The surface covered here is a ridge on a bacterial enzyme, dihydroneopterin aldolase, which works in folate synthesis. A short helix forms the crest, with strands and loops beside it. The binder is a minibinder of 68 residues.

Target, dihydroneopterin aldolase: MDRIFIDELRVEAWVGIYPRERGARQTIELNLEFGVPDAAAQHDDIADTIDYAEVIARIRKELGERHFNLLETLGEFVVAMLTEDFGAPWVKISIAKTGVARGVKRVGVAIERGKLA
Starting binder: GILARLSEAEFNRLVEEALARGLPGEREPLPEFPTDDPVFSIPADPDEPNIRYVFADGEFYLAELPPR

Predicted complex (target, then binder):
């Protein structure tokens, strides 16, 4: 199964429970991989693949309109978008915050769902 | 400059009060702090917007920033 990847996608999002996280959006970093149907390579047809430009636009829109308490919940929302709205049979993502502690570059979660093969 | 270090509990209470008063939080790079990441800040007083509560690199501050 071919995979699309989107690395180091930076998105402004409302995430977290602390007052400082409710008072301003923070930049999160997403790394996405998701499977596409095998038919896309055989028919050279955009209808048989996932439009990654639409994925990026949808993520920015949805995360800009919502507040999540946990990175895990934000991650499950993105996974559901890719699997349910875009039809990806397999998804692997990571989502990270920066600046949360001295000596820590990033803190995040990784989620993998579905069947790659 | 940094005027004081705050405990997490003090910072959270003060920021909660500022949010309840409708004061705007911001997240932007601040050259006064030794980090490349954008930092959170919010005015401590609506009449002195350059006196701000700041969260940077895991630490909590009361700071006076240059005029914007």
């Amino acid at each position: 199964m071919d995979r699309i990847f989107i690395d180091e996608l930076r998105v402004e999002a409302w995430v977290g429970i602390y007052p400082r996280e409710r008072g301003a959006r923070q930049t999160i970093e997403l790394n996405l991989e998701f499977g596409v149907p095998d038919a896309a390579a055989q028919h050279d047809d955009i209808a048989d693949t996932i439009d990654y430009a639409e994925v990026i636009a949808r993520i920015r829109k949805e995360l800009g309109e919502r507040h999540f308490n946990l990175l895990e919940t934000l991650g499950e929302f993105v996974v559901a978008m890719l699997t349910e709205d875009f039809g990806a049979p397999w998804v692997k993502i990571s989502i990270a915050k920066t600046g949360v502690a001295r000596g820590v570059k990033r803190v995040g979660v990784a989620i993998e769902r579905g069947k790659l093969a | 400059g940094i005027l004081a270090r705050l405990s997490e509990a003090e910072f959270n209470r003060l920021v909660e009060e500022a949010l309840a008063r409708g004061l705007p939080g911001e997240r932007e790079p601040l050259p006064e702090f030794p980090t490349d990441d954008p930092v959170f800040s919010i005015p401590a007083d609506p009449d002195e917007p350059n006196i701000r509560y700041v969260f940077a690199d895991g630490e909590f501050y009361l700071a006076e920033l240059p005029p914007r």

The target's helix supplies Pro19, Arg20, Glu21, Arg22 and Gly23. Next to it lie Ala24, Arg25 and Gln26, then the loop from Gly99 to Arg102, with Arg10 and Thr98 on nearby strands. Much of this surface is arginine, so it is rich in positive charge. The starting binder lays its first helix along Pro19 and Arg20, while its strands and loops cover the rest.

The structures and outcomes below are all computed, not measured, so experiments could tell a different story. Each step tests one or more swaps on the reference, meaning the best design so far.

## Step 1: N12D, R27T, F55W

Q: On the binder's helix, Asn12 packs against target Pro19. On a strand, the side chain of Arg27 hydrogen-bonds to the backbone of target Arg25 and rests on Gln26. Phe55, on another strand, covers target Arg20 and Val100. Can you tell me, please, whether binding to the target gets worse or better with the N12D, R27T, F55W variant?

A: Better, most likely, so all three swaps carry forward. In the model, Asp12 keeps Pro19 and adds a salt bridge with Arg20, Thr27 keeps the hydrogen bond to Arg25, and Trp55 reaches Glu21 as well. The new negative charge beside an arginine probably helps, though the three swaps can't be separated.

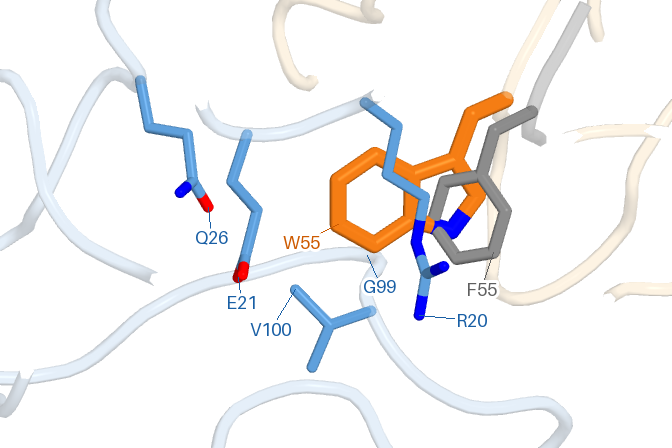
Close-up of F55W with target residues Arg20, Glu21, Gln26, Gly99 and Val100; the old side chain is gray, the new one orange and the target's residues blue. The close-ups each come from a single predicted structure, whose polar contacts are dashed; a bond that most other predictions lack is treated as absent in the text.

## Step 2: E8I, L19R

Q: Both positions are on the binder's helix. Glu8 packs on target Arg20 and forms a salt bridge with it, and Leu19 sits against target Gly23. Rate E8I with L19R: helps, hurts, or neutral?

A: Hurts, and badly, by the model's ranking. The reference stays. Ile8 still touches Arg20 but has no charge to pair with it. Arg19 does gain a hydrogen bond to the backbone of Arg22, yet that doesn't rescue the design. A likely reason is that both swaps make the binder more positive against an arginine-rich surface.

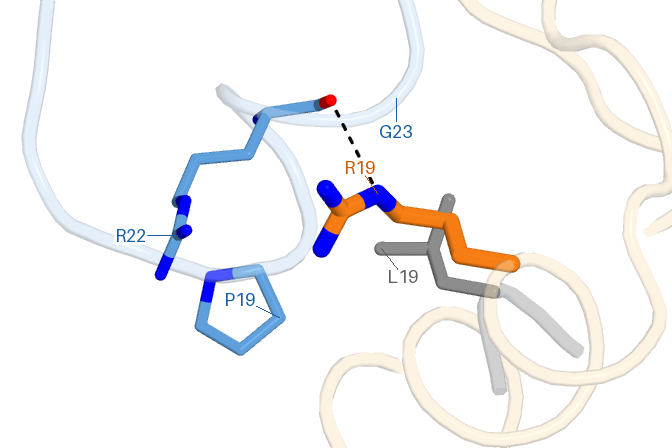
Close-up of L19R with target residues Pro19, Arg22 and Gly23.

## Step 3: E26I, W55D, G58E

Q: Binder Glu26 only grazes target Ala24. Trp55 covers target Arg20, Glu21 and Val100, and Gly58, in a loop, pairs backbone to backbone with target Gly99. What does E26I, W55D, G58E do to the binder's affinity for the target?

A: Lowers it sharply, according to the prediction, and the reference is unchanged. The model finds no pose it trusts, so there are no new contacts to read. Losing the broad tryptophan may be a large part of it, since aspartate is far too small to cover the same area.

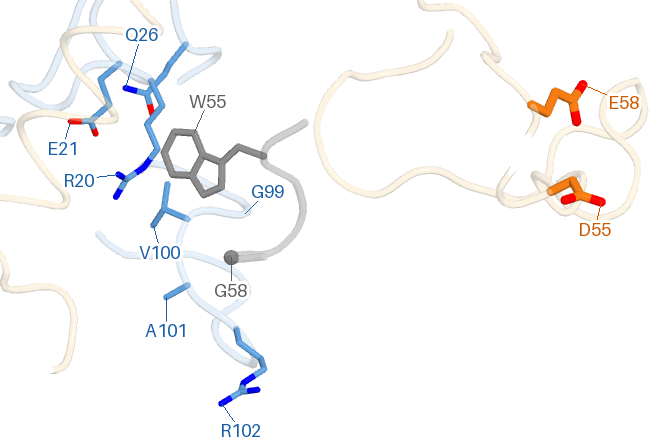
Close-up of W55D and G58E, laid onto the earlier design's pose, with target residues Arg20, Glu21, Gln26, Gly99, Val100, Ala101 and Arg102.

## Step 4: F11L, V15L

Q: Two neighbors on the binder's helix change: Phe11, which packs on target Arg20, and Val15, which packs on target Pro19. Claim: the F11L, V15L variant and the reference bind the target about equally. True or false?

A: False; the variant is predicted to bind far worse, and the reference stands. No reliable pose comes back. Both swaps are greasy for greasy, so hydrophobicity alone doesn't seem to be enough. Leucine lacks the flat aromatic ring that phenylalanine offers Arg20, which may matter here.

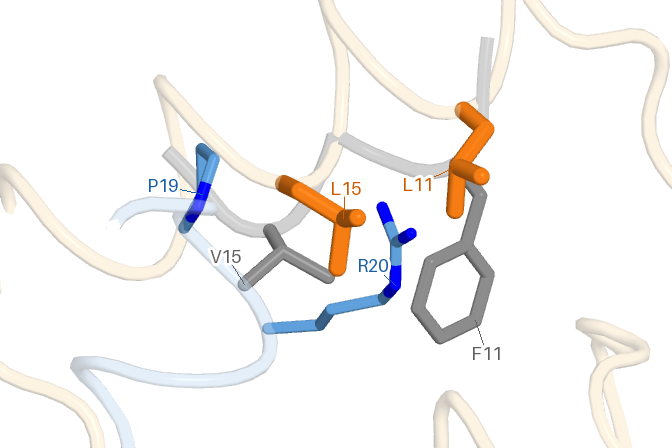
Close-up of V15L and F11L, laid onto the earlier design's pose, with target residues Pro19 and Arg20.

## Step 5: E8T, G25M, F40M

Q: Glu8 is the helix residue paired with target Arg20. Gly25, in a binder loop, lightly touches target Gly23 and Ala24. Phe40, on a strand, packs on Arg20, Gly23 and Ala24. Should I expect E8T, G25M, F40M to boost binding?

A: No, expect a decline, though the predicted drop is not among the largest. The reference holds. Met25 gains contact with Arg20, Gly23 and Ala24, but Met40 keeps only Ala24 and Thr8 hardly reaches Arg20. Losing the charge at position 8 is a plausible cause, and the extra contacts at 25 don't make up for it.

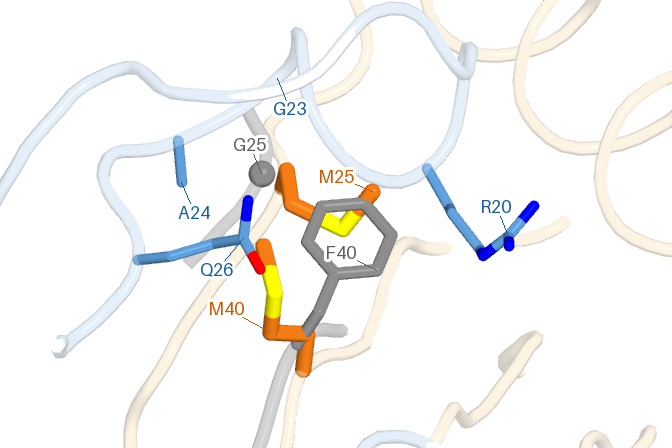
Close-up of F40M and G25M with target residues Arg20, Gly23, Ala24 and Gln26.

## Step 6: R5E, E59Y

Q: Arg5, on the binder's first strand, has no steady contact with the target. Glu59, on its last strand, packs on target Arg102 and forms a salt bridge with it. Is this binder a worse binder after R5E and E59Y than the reference is?

A: No, it is predicted to bind better, and both swaps carry forward. Glu5 now makes the salt bridge with Arg102, while Tyr59 still packs on that arginine. The pair probably works because Arg102 keeps a negative partner and gains an aromatic one.

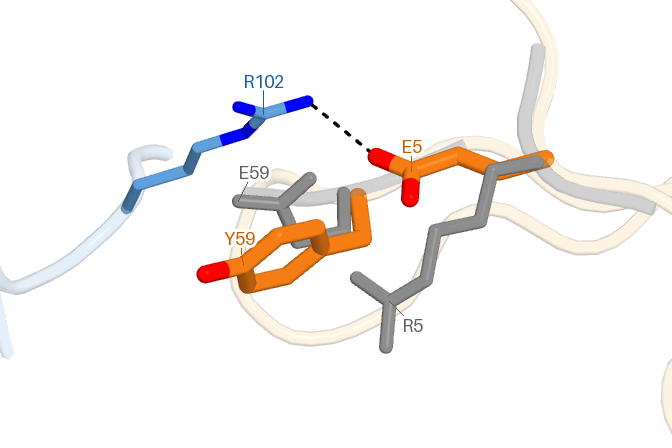
Close-up of E59Y and R5E with target residue Arg102.

## Step 7: E8W, F60Q

Q: Glu8 and Phe60 approach target Arg20 from different parts of the binder, one from the helix with a salt bridge, the other from the last strand by packing. Can you tell me, please, whether binding gets worse or better with E8W, F60Q?

A: Worse, most likely, and by a wide margin, so the reference stays. The model can't place this variant with confidence. Tryptophan is large and aromatic but carries no charge, which suggests that bulk can't replace the acid at position 8.

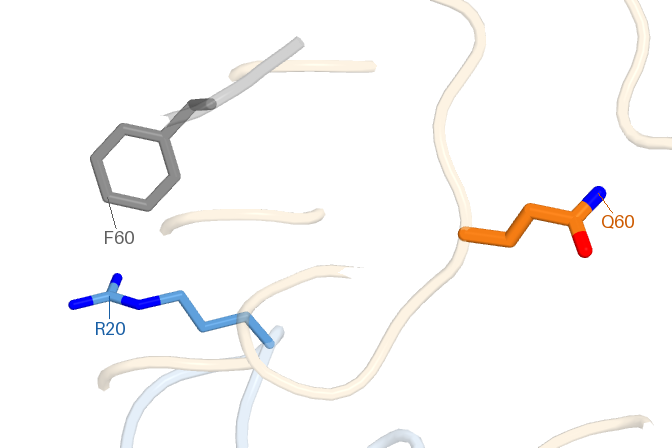
Close-up of F60Q, laid onto the earlier design's pose, with target residue Arg20.

## Step 8: T27Y, F40Y, F60L

Q: The side chain of Thr27 hydrogen-bonds to the backbone of target Arg25. Phe40 packs on target Arg20, Gly23 and Ala24, and Phe60 on Arg20. Rate T27Y, F40Y, F60L: helps, hurts, or neutral?

A: Hurts, with a large predicted loss, and the reference is kept. Again there is no dependable pose to inspect. Tyrosine is much bigger than threonine, so crowding at position 27 is one possible reason, but the three swaps can't be told apart.

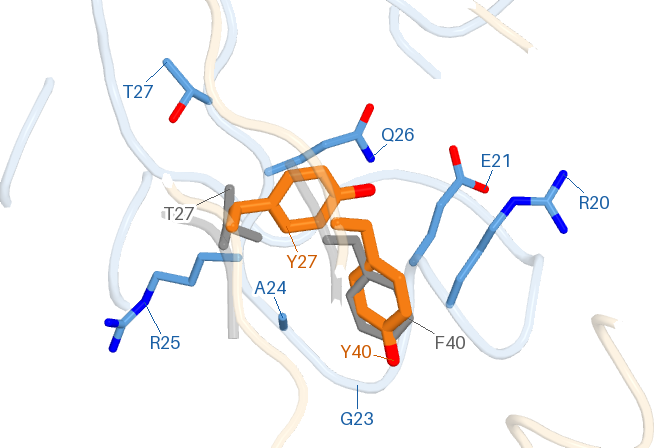
Close-up of T27Y and F40Y with target residues Arg20, Glu21, Gly23, Ala24, Arg25, Gln26 and Thr27.

## Step 9: E8N, F60S

Q: The same two binder positions that meet target Arg20 change again, this time to small polar residues. What does E8N with F60S do to the binder's affinity for the target?

A: Lowers it a great deal, the model predicts, leaving the reference in place. No trustworthy pose emerges. Asparagine is polar like glutamate but uncharged, so the likely lesson is that position 8 needs the charge itself.

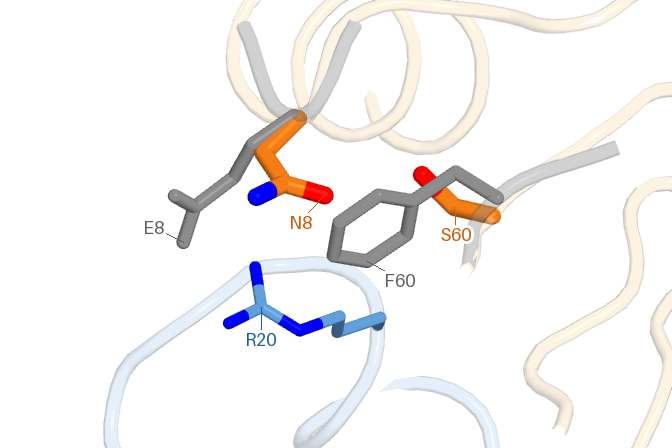
Close-up of E8N and F60S, laid onto the earlier design's pose, with target residue Arg20.

## Step 10: D12I, A56L

Q: Asp12, on the binder's helix, packs on target Pro19 and forms a salt bridge with Arg20. Ala56, on a strand, just brushes target Gly99. Claim: the D12I, A56L variant and the reference bind the target about equally. True or false?

A: False; the variant is predicted to bind much worse. The reference remains. The model offers no firm pose, so the contacts can't say which swap matters more. Isoleucine can't form a salt bridge with Arg20, which probably contributes.

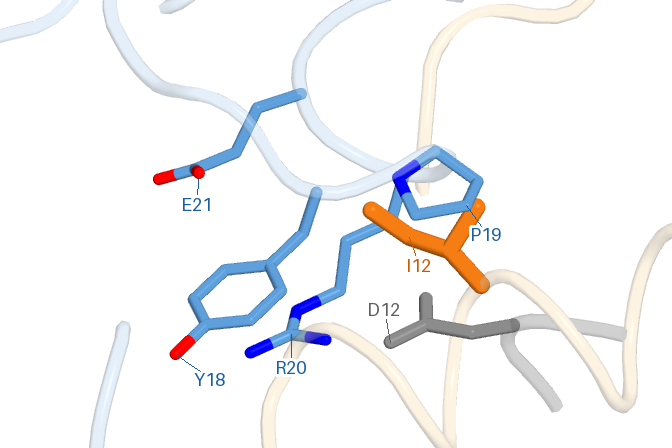
Close-up of D12I, laid onto the earlier design's pose, with target residues Tyr18, Pro19, Arg20 and Glu21.

## Step 11: E16Q, Y59A

Q: Glu16, on the binder's helix, packs on target Pro19 and forms a salt bridge with Arg22. Tyr59 packs on target Arg102. Should I expect E16Q, Y59A to boost binding?

A: No, expect a steep decline; the reference is unchanged. Gln16 still rests on Pro19 but loses the salt bridge, and Ala59 has little left to offer Arg102. Glutamine is almost the same size as glutamate, so the missing charge is a likely culprit at position 16.

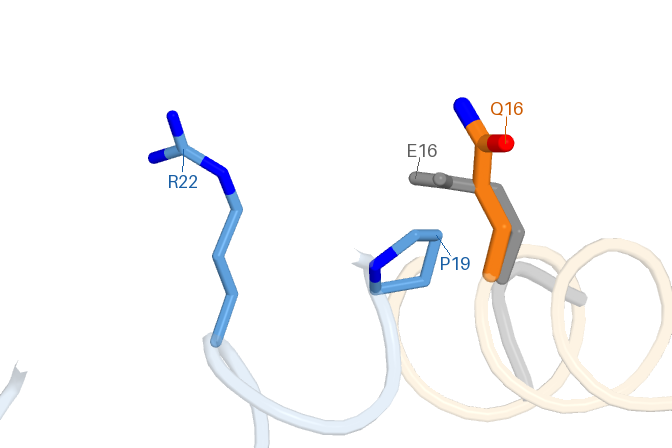
Close-up of E16Q with target residues Pro19 and Arg22.

## Step 12: P29Y, D37Y

Q: Both positions are in binder loops. Pro29 has no steady contact with the target. Asp37 forms salt bridges with target Arg10 and Lys105 and a hydrogen bond to Thr98. Is this binder a worse binder after P29Y and D37Y than the reference is?

A: No, it is predicted to bind better, and both swaps carry forward. Tyr37 packs on Thr98, Tyr29 lightly touches Arg10, and the backbone of binder Asp36 now hydrogen-bonds to Arg10. Since two salt bridges disappear, the contacts don't really explain the gain.

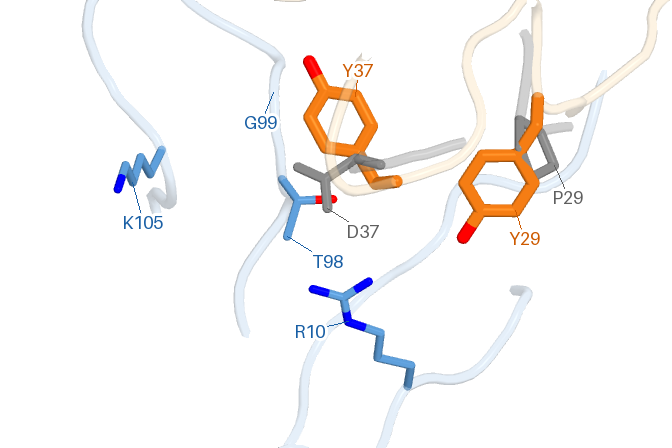
Close-up of D37Y and P29Y with target residues Arg10, Thr98, Gly99 and Lys105.

## Step 13: E16R, F60L

Q: Glu16 holds its place on target Pro19 and its salt bridge with Arg22, and Phe60 packs on Arg20. Can you tell me, please, whether binding gets worse or better with E16R, F60L?

A: Worse, most likely, by a clear but not extreme amount. The reference stays. Arg16 still packs on Pro19, and Leu60 has only slight contact with Arg20. Reversing the charge at position 16 sets arginine near arginine, which probably costs binding.

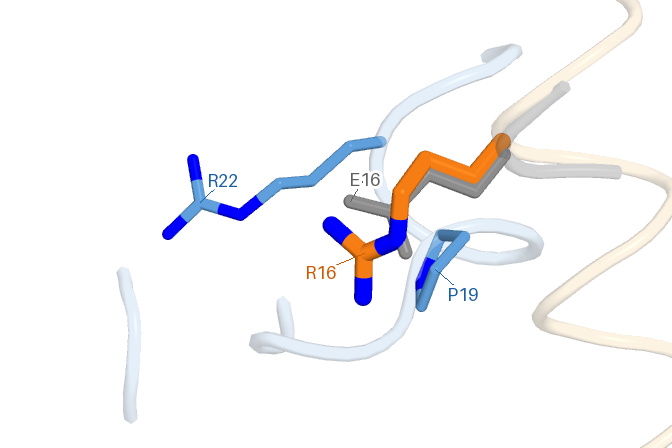
Close-up of E16R with target residues Pro19 and Arg22.

## Step 14: Y29G, F40M, G58S

Q: Tyr29 lightly touches target Arg10. Phe40 packs on target Arg20, Gly23 and Ala24, and Gly58 pairs backbone to backbone with Gly99. Rate Y29G, F40M, G58S: helps, hurts, or neutral?

A: Hurts, severely in the model's view, so the reference holds. Met40 keeps only Gly23. Ser58 packs on Gly99, Ala101 and Arg102 and its backbone bonds to Arg102, but the backbone pairing with Gly99 is gone at both 57 and 58. Even a small side chain at 58 may disturb that pairing.

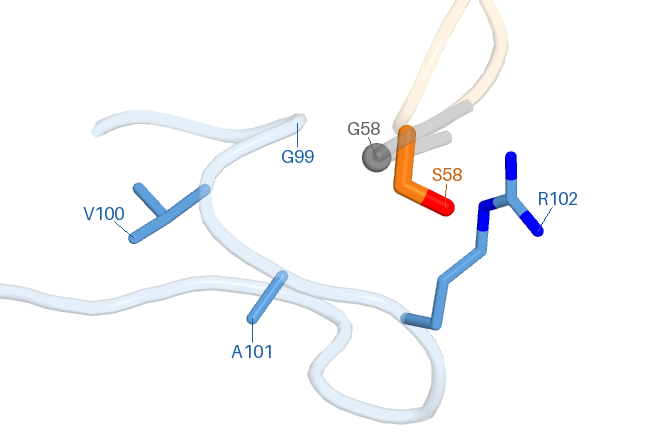
Close-up of G58S with target residues Gly99, Val100, Ala101 and Arg102.

## Step 15: E5L, F11K

Q: Glu5 forms a salt bridge with target Arg102, and Phe11 packs on target Arg20. What does E5L with F11K do to the binder's affinity for the target?

A: Lowers it heavily, by prediction, and the reference stands. The model settles on no convincing pose. One swap removes a negative charge and the other adds a positive one, a poor match for a surface full of arginine.

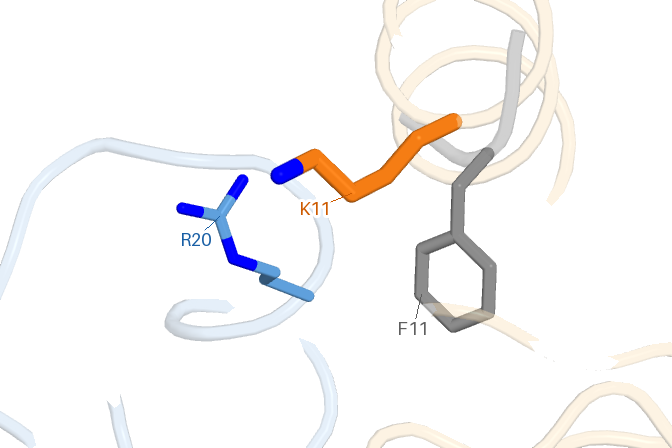
Close-up of F11K, laid onto the earlier design's pose, with target residue Arg20.

## Step 16: V15A, E16N

Q: Val15 packs on target Pro19, and its neighbor Glu16 packs there too while forming a salt bridge with Arg22. Claim: the V15A, E16N variant and the reference bind the target about equally. True or false?

A: False; the variant is predicted to bind far worse. Ala15 loses steady contact with the target, and Asn16 keeps Pro19 but not the salt bridge. The lost charge near Arg22 is again a likely factor.

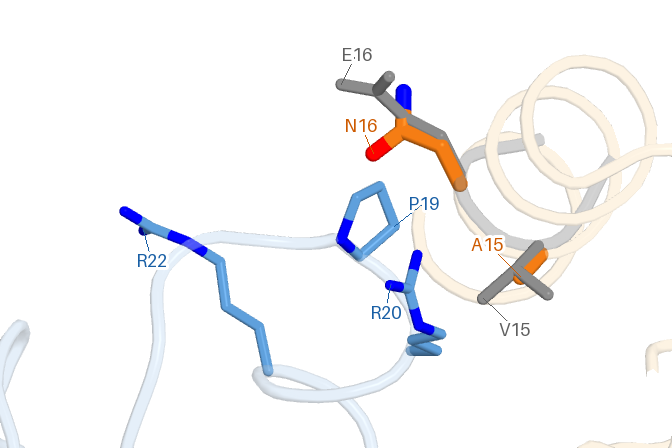
Close-up of E16N and V15A with target residues Pro19, Arg20 and Arg22.

## The design that remains

The reference from step 12 is the overall best, and it is predicted to bind far better than the starting binder.

Final binder: GILAELSEAEFDRLVEEALARGLPGETEYLPEFPTDYPVFSIPADPDEPNIRYVWADGYFYLAELPPR

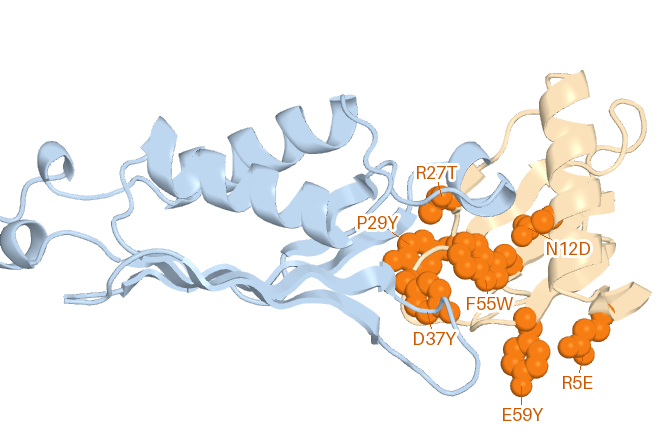
The whole final complex, with the target in pale blue, the binder in pale orange and the side chains that differ from the start as orange spheres.

## What this target wants from a binder

The predictions favor negative charge facing the target's arginines: Glu8 and Asp12 toward Arg20, Glu16 toward Arg22 and Glu5 toward Arg102. Every uncharged or positive replacement tried at these four positions came with a loss, even when it was polar or similar in size.

They also favor aromatic side chains around those arginines, with Phe11, Phe40, Trp55 and Phe60 at Arg20 and Tyr59 at Arg102. Between them, Val15 suits Pro19, where both a larger and a smaller residue went with losses, and Leu19 sits well by Gly23. Thr27 is small and still bonds to the backbone of Arg25. Gly58 looks best left as glycine, beside the backbone of Gly99. Tyr29 and Tyr37 came with a gain that the contacts leave unexplained.

What to avoid is added positive charge on the helix, lost acids, and shrunken aromatics. Every step combined at least two swaps, so the evidence for any single position is suggestive, not isolated.